# Reworking a nanobody's CDRs against a lipocalin-like domain from Salinimicrobium

The target is a lipocalin-like domain-containing protein from Salinimicrobium, and the binder is a nanobody, numbered sequentially along the chain.

Target sequence: MKKYLLLLAAFGLFLFSSCSEDDDGGETENSIVATWQLTAVNPTIPGWDLSACDENPEITFSTNGSADWTLYDSENNCAAVSSTGDWVKNSDGTYTITIPDVGEFDGTVNFSGANKFTFNTSVQTFPVVLTFEK

Starting nanobody sequence: EVQLVESGGGLVQPGGSLRLSCAASGRTFFILAMGWFRQAPGQEREFVALIRLIYSITDYSDSAKGRFTISRDNAKNTVYLQMNSLKPEDTGVYFCAADTNNGLTFNYWGQGTQVTVSS

Structure prediction before any mutation:
């Protein structure tokens, strides 16, 4: 990091050669770093019942790579249950979300505007699409 | 954490039927599959049946095919094992298991329920 920053300072014109005057590493409105509600799971997975409580599960993706889940336990009066996992954007543009004691989910993120995305992944080799909304 | 509680075991005569139940509680949202395993005294625990929650796909051991049926109540985190045409060799402790790992590794287990098939 610091050795790379020194190189950038030596090539100041390289940084400002107008190659990216609007190239700001992704859209400010199209980032997963936010709090999202899980609004759909397709196909339906019976143990993942989004209608069992009034609140949808939530996930907060943070810049430090944490993925904080909040679930609502229908067997305990819809009490909130939290879990902390991790996420990363891979070099090929895919995302990996890891939930402790559940597993690792690789997939693609597709935005529908700034307030909605789908995560196209697999569960036990079957394609599954998760829909997240603000 | 997931807790699993089995019920429905008992003593039955050969040719009889039993229905086992397994209720899951706790962090059940992460459950991807549930299954039944059994263990006779001095034997290794052996697979009986499983149900994958996605598409409700079932699989059975050779000894269970045609006699046992695994099913799930979608409104409750409960799986059942309907056991018909029971034989003395079906005797053992039946364990409910749940898999929360995306790989059928079954990382949660119940305490078991005894099934005894004897005349």
């Amino acid at each position: 990091m610091k050795k790379y920053l020194l190189l950038l300072a030596a090539f100041g014109l390289f940084l400002f050669s107008s190659c990216s005057e609007d190239d700001d590493g992704g859209e400010t409105e199209n980032s997963i770093v936010a709090t999202w509600q899980l609004t759909a799971v397709n196909p339906t997975i019976p143990g993942w019942d989004l209608s069992a409580c009034d609140e949808n599960p939530e996930i907060t993706f943070s810049t430090n790579g944490s993925a904080d889940w909040t679930l609502y336990d229908s067997e305990n009066n819809c009490a909130a249950v939290s879990s902390t996992g991790d996420w990363v954007k891979n070099s090929d543009g895919t995302y990996t979300i890891t939930i402790p004691d559940v597993g690792e989910f690789d997939g693609t993120v597709n935005f529908s505007g700034a307030n909605k995305f789908t995560f196209n992944t697999s569960v036990q080799t079957f394609p599954v699409v998760l829909t997240f909304e603000k | 954490e997931v807790q699993l509680v089995e019920s429905g075991g008992g003593l039955v005569q050969p040719g009889g039927s039993l229905r086992l139940s397994c209720a899951a509680s706790g962090r059940t949202f992460f459950i991807l599959a549930m299954g039944w395993f059994r263990q006779a005294p001095g034997q290794e625990r052996e697979f009986v049946a499983l149900i994958r929650l996605i598409y409700s796909i079932t699989d059975y051991s050779d000894s269970a095919k045609g006699r046992f049926t695994i099913s799930r109540d979608n409104a409750k985190n409960t799986v059942y094992l309907q056991m018909n045409s029971l034989k003395p060799e079906d005797t053992g402790v039946y364990f409910c298991a749940a898999d929360t790992n995306n790989g059928l590794t079954f990382n949660y287990w119940g305490q078991g329920t005894q099934v005894t098939v004897s005349s």

All the structures and effects below come from a structural model; they are plausible predictions that nobody has checked at the bench.

## CDR1 and CDR3 near the target's Val81 and Asp101

The first mutant combined R27I and A33N in CDR1 with T100N in CDR3. Compared with the template, here the starting nanobody, it produced much looser predicted binding, so the template stayed as it was. In the template, the binder's Arg27 packed against the target's Val81, Ala33 made only slight contact with the target's Gln124, and the side chain of Thr100 hydrogen-bonded to the backbone of the target's Asp101. For the mutant, the model didn't settle on a placement it could trust, so there are no new contacts to read for Ile27, Asn33 or Asn100. One possible contributor is Asn33, which put a larger, polar side chain where a small Ala had been, but the three substitutions came together and the blame can't be divided.

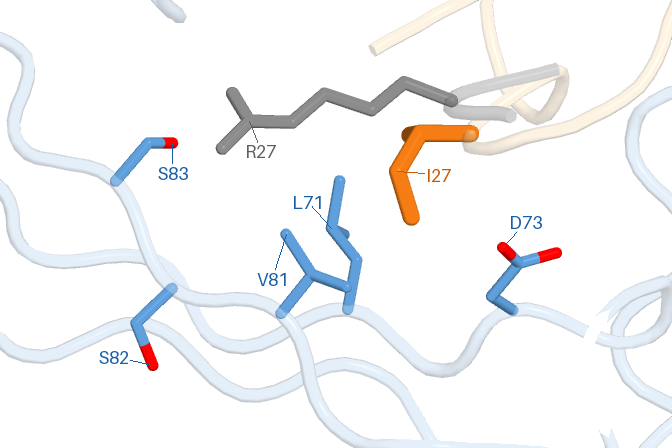
R27I in the binder, with the old side chain in gray, the new one in orange and the target's residues, including Leu71, Asp73 and Val81, in blue. Only one of the repeated predictions is pictured each time, with dashes for its possible hydrogen bonds; the description keeps to bonds found in a majority of the models.

## CDR2 and CDR3 around the target's Gln124 and Phe126

The next mutant carried R52Y and L53S in CDR2 plus D99S in CDR3. Against the target, it was predicted to perform better than the template, and it became the new template. Arg52 had only grazed the target's Gln124 and Phe126, whereas Tyr52 packed against both. Position 53 stayed a light contact: Leu53 had brushed the target's Ile45, Pro46 and Gly47, and Ser53 brushed Thr44, Ile45 and Pro46. Ser99 kept the hydrogen bond to the target's Gln124 that Asp99 had made.

There were changes nearby too. The binder's Leu32 now packed on Gln124, and the backbone of Asn101 hydrogen-bonded to that same residue. In exchange, Phe29 lost its contact with the target's Pro57, Tyr55 lost Phe126, and Thr100 lost its bond to the backbone of Asp101. A likely part of the gain is that an aromatic ring suits the target's Phe126 better than a charged Arg does, though no mutant tested R52Y by itself.

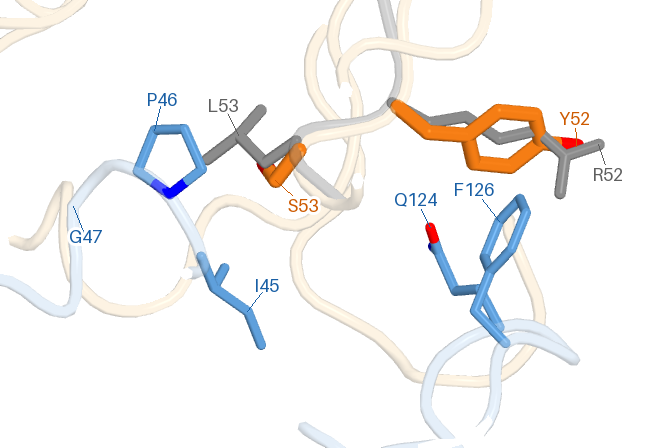
R52Y and L53S in the binder's CDR2, shown with the target's Ile45, Pro46, Gly47, Gln124 and Phe126.

## CDR1 and CDR2 from the target's Asp73 across to Pro43

G26N, at the start of CDR1, was scored alone, and the predicted verdict was inconsequential, so the template didn't change. Gly26 had barely reached the target's Asp73, and Asn26 did no more than that. The side chain of the binder's Asn102, far off in CDR3, picked up a hydrogen bond to the backbone of the target's Ser122, with no visible benefit to the prediction. The simplest reading is that position 26 sits at the margin of the interface, where a modest polar side chain has little to act on.

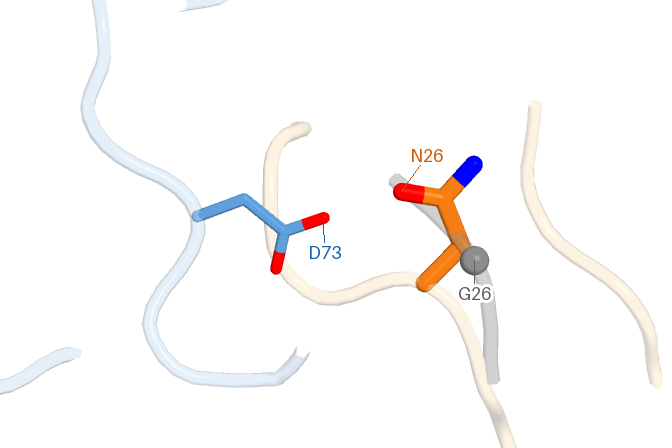
G26N in the binder, shown with the target's Asp73.

Then came F29Y in CDR1 together with Y55F in CDR2. In comparison to the template, this mutant showed a predicted loss of affinity for the target and was dropped. Phe29 had packed on the target's Gly47, Trp48 and Leu71, while its backbone hydrogen-bonded to Trp48. Tyr29 kept the backbone bond and the Leu71 contact, but gave up packing on Gly47 and Trp48 and touched Asp73 instead. Phe55 still packed on the target's Pro43, as Tyr55 had, and the binder's Thr28 gained a hydrogen bond to the target's Glu75. Tyr29 may have suffered from adding a polar hydroxyl in a mostly hydrophobic spot, but Y55F was there as well and could share the responsibility.

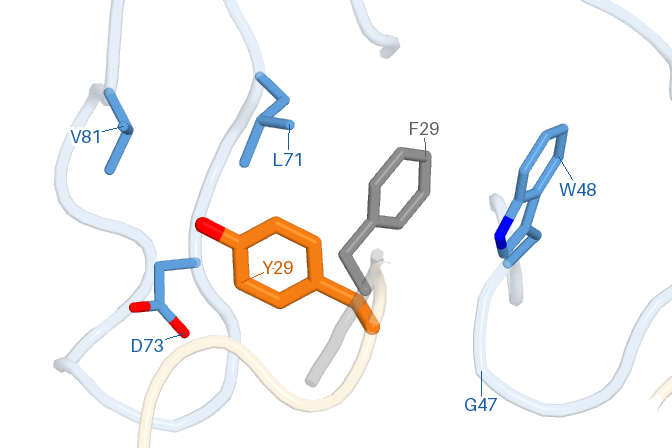
F29Y in the binder, shown with the target's Gly47, Trp48, Leu71, Asp73 and Val81.

Y55F came back in the next mutant, this time alongside G26R and S53D. Under these three substitutions, the predicted affinity moved downward, and the template was kept again. On contacts alone you might have expected the opposite. Arg26 formed a salt bridge with the target's Asp73, where Gly26 had hardly made contact. Asp53 packed on Ile45 and Pro46, and its side chain hydrogen-bonded to the backbone of Gly47, where Ser53 had offered only light touches. Phe55 held on to Pro43. The binder's Arg27 also gained a backbone hydrogen bond to the target's Glu75, and the side chain of Asn102 gained one to the backbone of Ser122. The contacts don't explain this result. Y55F had now featured in two losing mutants, but always in company, so that is a hint and nothing firmer.

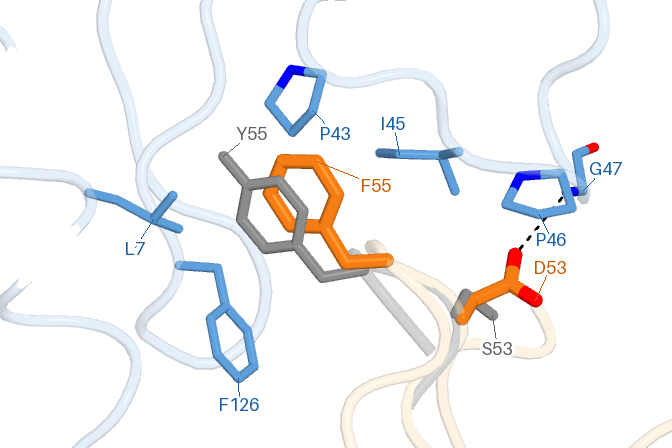
S53D and Y55F in the binder, shown with the target's Leu7, Pro43, Ile45, Pro46, Gly47 and Phe126.

The following mutant paired F29W in CDR1 with I57A in CDR2. The predicted verdict was improved binding, and both substitutions went into the template. Trp29 kept the backbone hydrogen bond to the target's Trp48 and still packed on Gly47 and Leu71, although it no longer packed on Trp48 itself. Ala57 stayed against the target's Phe126 despite being much smaller than Ile57, and the binder's Tyr55 regained its own contact with Phe126. Trp offers a broader hydrophobic surface than Phe, which may help at position 29, but the pair was never split, so I57A may deserve some or all of the credit.

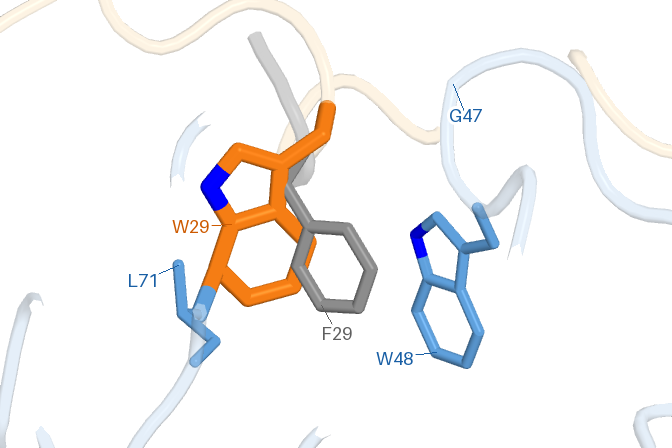
F29W in the binder, shown with the target's Gly47, Trp48 and Leu71.

## CDR3 along the target's Val102 to Gln124

N102Y was tested by itself. Compared with the template, it produced much looser predicted binding and was not kept. The binder's Asn102 had been one of the busiest residues in the interface: its backbone paired with the backbone of the target's Val102, its side chain hydrogen-bonded to the backbone of Glu104 and Gln124, and it packed on Phe105. With Tyr there, the model found no placement it could stand behind, so none of those contacts can be confirmed as surviving. Since this was a single substitution, the predicted loss belongs to it. The probable reason is that Tyr lacks the compact amide group that Asn used for those bonds.

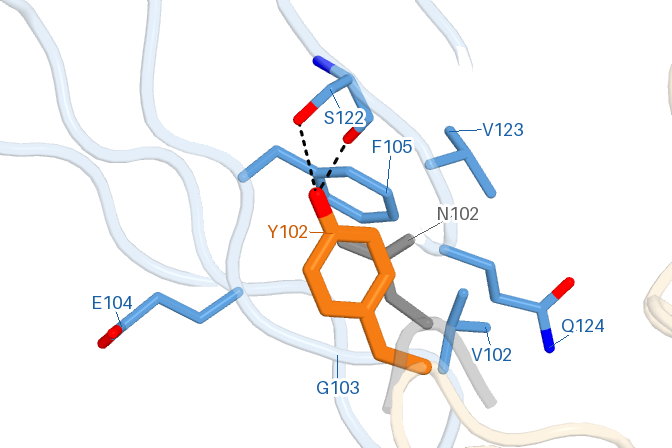
N102Y in the binder, shown with the target's Val102, Gly103, Glu104, Phe105, Ser122, Val123 and Gln124.

S53Y in CDR2 and S99G in CDR3 were then tried together. Against the target, this mutant was predicted to perform far worse than the template, which remained in place. Tyr53 did little more than Ser53 had, skimming the target's Ile45, Pro46 and Gly47. The bigger change was at position 99, where Ser had hydrogen-bonded to the target's Gln124 and Gly made no lasting contact. The backbone bond from the binder's Asn101 to Gln124 disappeared as well, while Phe30 gained packing on Val102. Gly has no side chain to make the bond Ser made, which probably accounts for part of the drop, though S53Y can't be ruled out as a contributor.

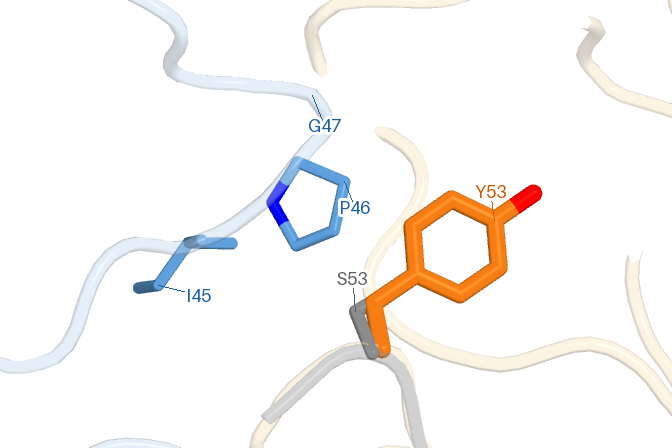
S53Y in the binder, shown with the target's Ile45, Pro46 and Gly47.

## Position 32 and its CDR3 neighbors

L32F, in CDR1, was scored alone, and the predicted verdict was beneficial. It joined the template. Leu32 had packed on the target's Val123 and Gln124. Phe32 kept both and added Trp48 and Val102, and the neighboring Phe30 of the binder also began packing on those same two target residues. A flat aromatic side chain plausibly suits this largely hydrophobic patch better than the smaller Leu, and here the predicted gain can be assigned to one substitution.

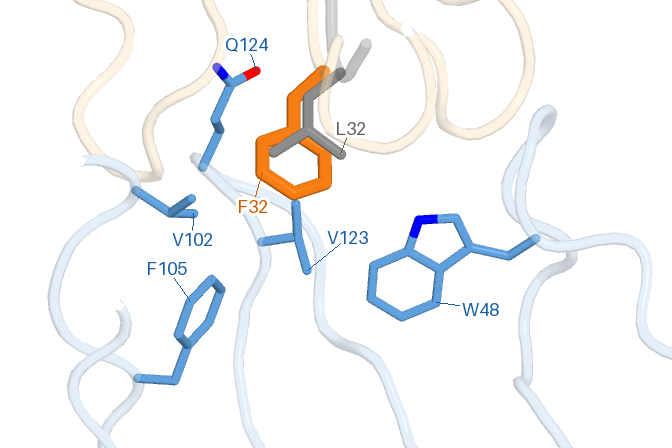
L32F in the binder, shown with the target's Trp48, Val102, Phe105, Val123 and Gln124.

Position 32 changed again in a mutant with F32W, A33T and S99D. In comparison to the template, it showed a large predicted loss of affinity for the target, so Phe32, Ala33 and Ser99 all stayed. Locally, the new side chains looked well occupied. Trp32 packed on the target's Ile45, Trp48, Val102, Phe105 and Val123, and its side chain hydrogen-bonded to the backbone of Val102. Thr33 gained a hydrogen bond to Gln124, and Asp99 kept the one Ser99 had made. The losses were next door in CDR3: the binder's Asn101 let go of both Val102 and Gln124, and Asn102 lost its backbone pairing with Val102. The extra bulk of Trp32 may have disturbed CDR3, but with three substitutions at once that remains a guess.

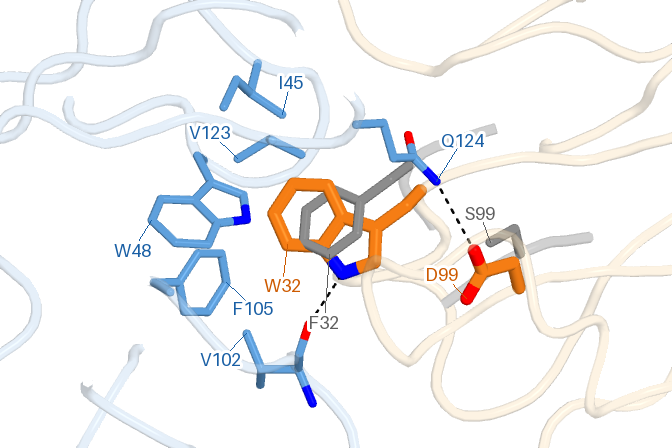
F32W and S99D in the binder, shown with the target's Ile45, Trp48, Val102, Phe105, Val123 and Gln124.

N101Q, in CDR3, was tested next as a single substitution. Under it, the predicted affinity did not move, and the template was left alone. Gln101 packed on the target's Val102 and hydrogen-bonded through its backbone to Gln124, just as Asn101 had. Asn and Gln share the same amide group, and the hydrogen bond here comes from the backbone, so a slightly longer side chain probably had little to upset.

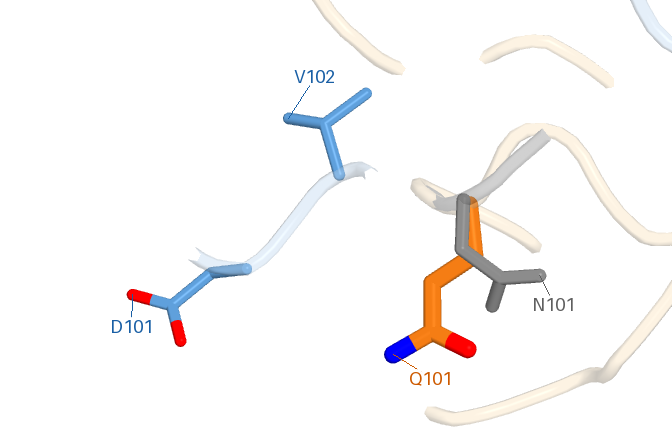
N101Q in the binder, shown with the target's Asp101 and Val102.

## CDR2 over the target's Phe126, with CDR1 and CDR3 alongside

Y52A and I54L changed two CDR2 positions together. The predicted verdict was reduced binding, and neither was kept. Ala52 still packed on the target's Phe126 but lost Gln124, which Tyr52 had also covered. Leu54 kept Ile45, Val123 and Phe126 and added Pro43 and Val128, so it made more contacts than Ile54. The whole binder also shifted on the target, bringing its Leu104 against the target's Leu8. The loss of the aromatic ring at position 52 is the likelier weakness, because Leu54 seemed well placed, but the two were not tested apart.

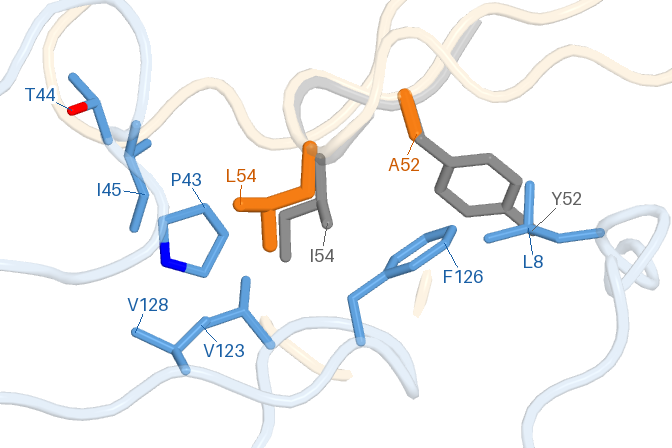
I54L and Y52A in the binder, with the old binder laid onto the new pose, shown with the target's Leu8, Pro43, Thr44, Ile45, Val123, Phe126 and Val128.

Another mutant joined Y52S and A57I in CDR2 with N102D in CDR3. Compared with the template, it produced much looser predicted binding and was set aside. Tyr52 had packed on the target's Gln124 and Phe126, Ala57 on Phe126, and Asn102 had its usual set of bonds to the backbone of Val102, Glu104 and Gln124 plus packing on Phe105. The model gave no reliable arrangement for the mutant, so what became of those contacts is unknown. N102D is a reasonable suspect: like N102Y, it removed the amide, and it also placed a negative charge near the target's Glu104. The other two substitutions may have added to the damage.

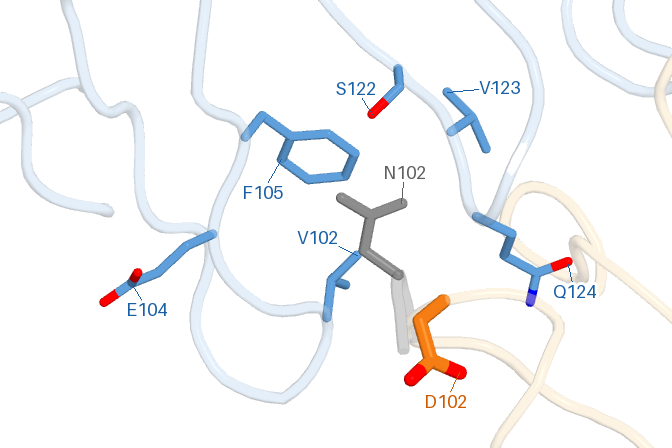
N102D in the binder, with the mutant laid onto the earlier design's pose, shown with the target's Val102, Glu104, Phe105, Ser122, Val123 and Gln124.

Back in CDR1, F30L and F32Y were combined. Against the target, this mutant was predicted to perform far worse than the template, and both Phe residues stayed. Phe30 had packed on the target's Trp48, Trp69 and Val102, while Leu30 merely skimmed Val102. Tyr32 kept all four of Phe32's partners, namely Trp48, Val102, Val123 and Gln124, and the binder's Trp29 picked up Gly47. The visible loss was therefore at position 30, where Leu has no aromatic ring to set against the two Trp residues. F32Y may still have contributed in a way the contacts don't show.

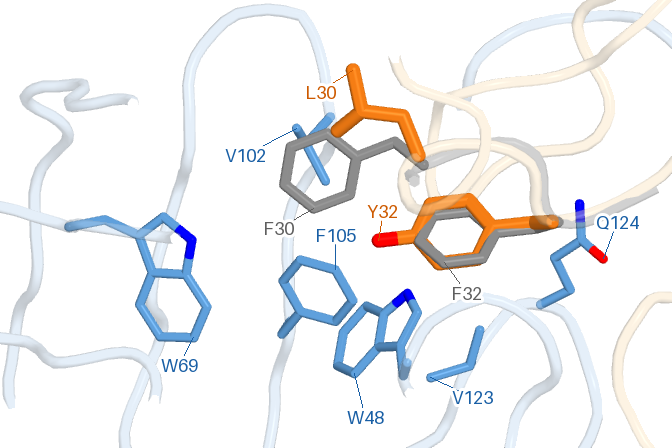
F32Y and F30L in the binder, shown with the target's Trp48, Trp69, Val102, Phe105, Val123 and Gln124.

Y52W, in CDR2, was scored alone, and the predicted verdict was inconsequential, so Tyr52 stayed. Trp52 still packed on the target's Phe126 and traded Tyr52's packing on Gln124 for a hydrogen bond to it. Both side chains are large aromatics with some polar character, which probably explains why the model saw little to choose between them.

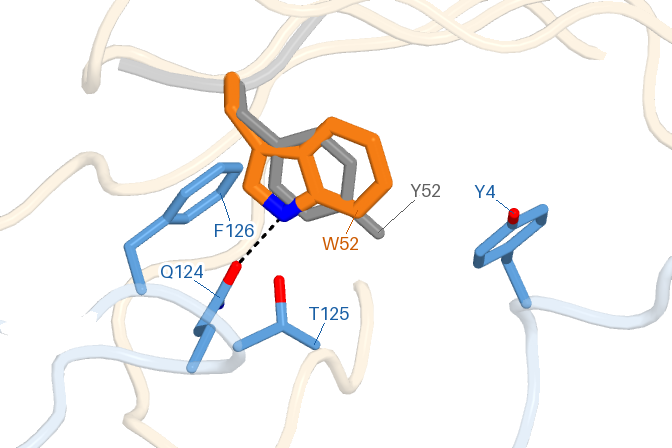
Y52W in the binder, with the old binder laid onto the new pose, shown with the target's Tyr4, Gln124, Thr125 and Phe126.

The best design overall was the template that emerged from L32F. It differs from the starting nanobody by F29W, L32F, R52Y, L53S, I57A and D99S, and its predicted binding is far better than the start's.

Final nanobody sequence: EVQLVESGGGLVQPGGSLRLSCAASGRTWFIFAMGWFRQAPGQEREFVALIYSIYSATDYSDSAKGRFTISRDNAKNTVYLQMNSLKPEDTGVYFCAASTNNGLTFNYWGQGTQVTVSS

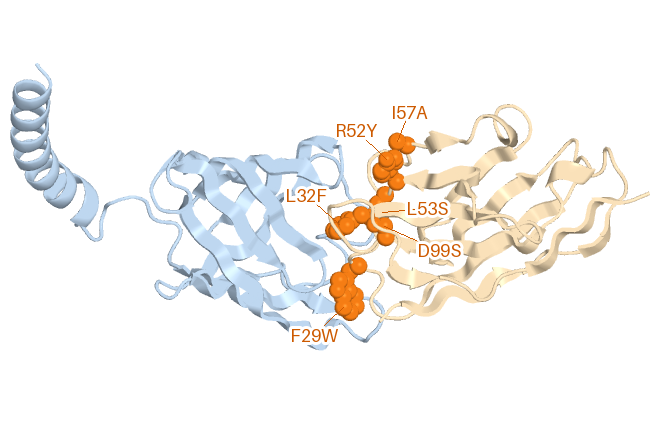
The whole final complex, with the target in pale blue, the binder in pale orange and the side chains that differ from the start as orange spheres.

## What this target wants from a binder

The predictions favor an aromatic CDR1. Phe at 32 is the best-supported choice, since L32F helped by itself, while Trp and Tyr there appeared only in losing combinations. Phe at 30 covers the target's Trp48, Trp69 and Val102, and Leu was a poor stand-in. Trp at 29 looks favorable and Tyr doesn't, though both were tested with a partner.

In CDR2, a large aromatic at 52 is favored against the target's Gln124 and Phe126, with Tyr and Trp about equal. Ala and Ser at 52 appeared only in losing mutants. An aliphatic residue at 54, Tyr at 55 and a small Ala at 57 are the safest picks on this evidence, and Ser at 53 outlasted Asp and Tyr.

In CDR3, Asn102 is the residue to protect: neither Tyr nor Asp was tolerated in the predictions, although Asp was not tested alone. Position 99 needs a side chain that can hydrogen-bond to the target's Gln124, with Ser the choice in the best design and Gly one to avoid. Position 101 accepts Asn or Gln.

Finally, the model gives little reason to chase extra contacts at the rim. Asn at 26 changed nothing, and the mutant that gained a salt bridge from Arg26 was still predicted to bind less well. New bonds seem worth having only if the CDR1 aromatics and the CDR3 backbone pairing stay in place.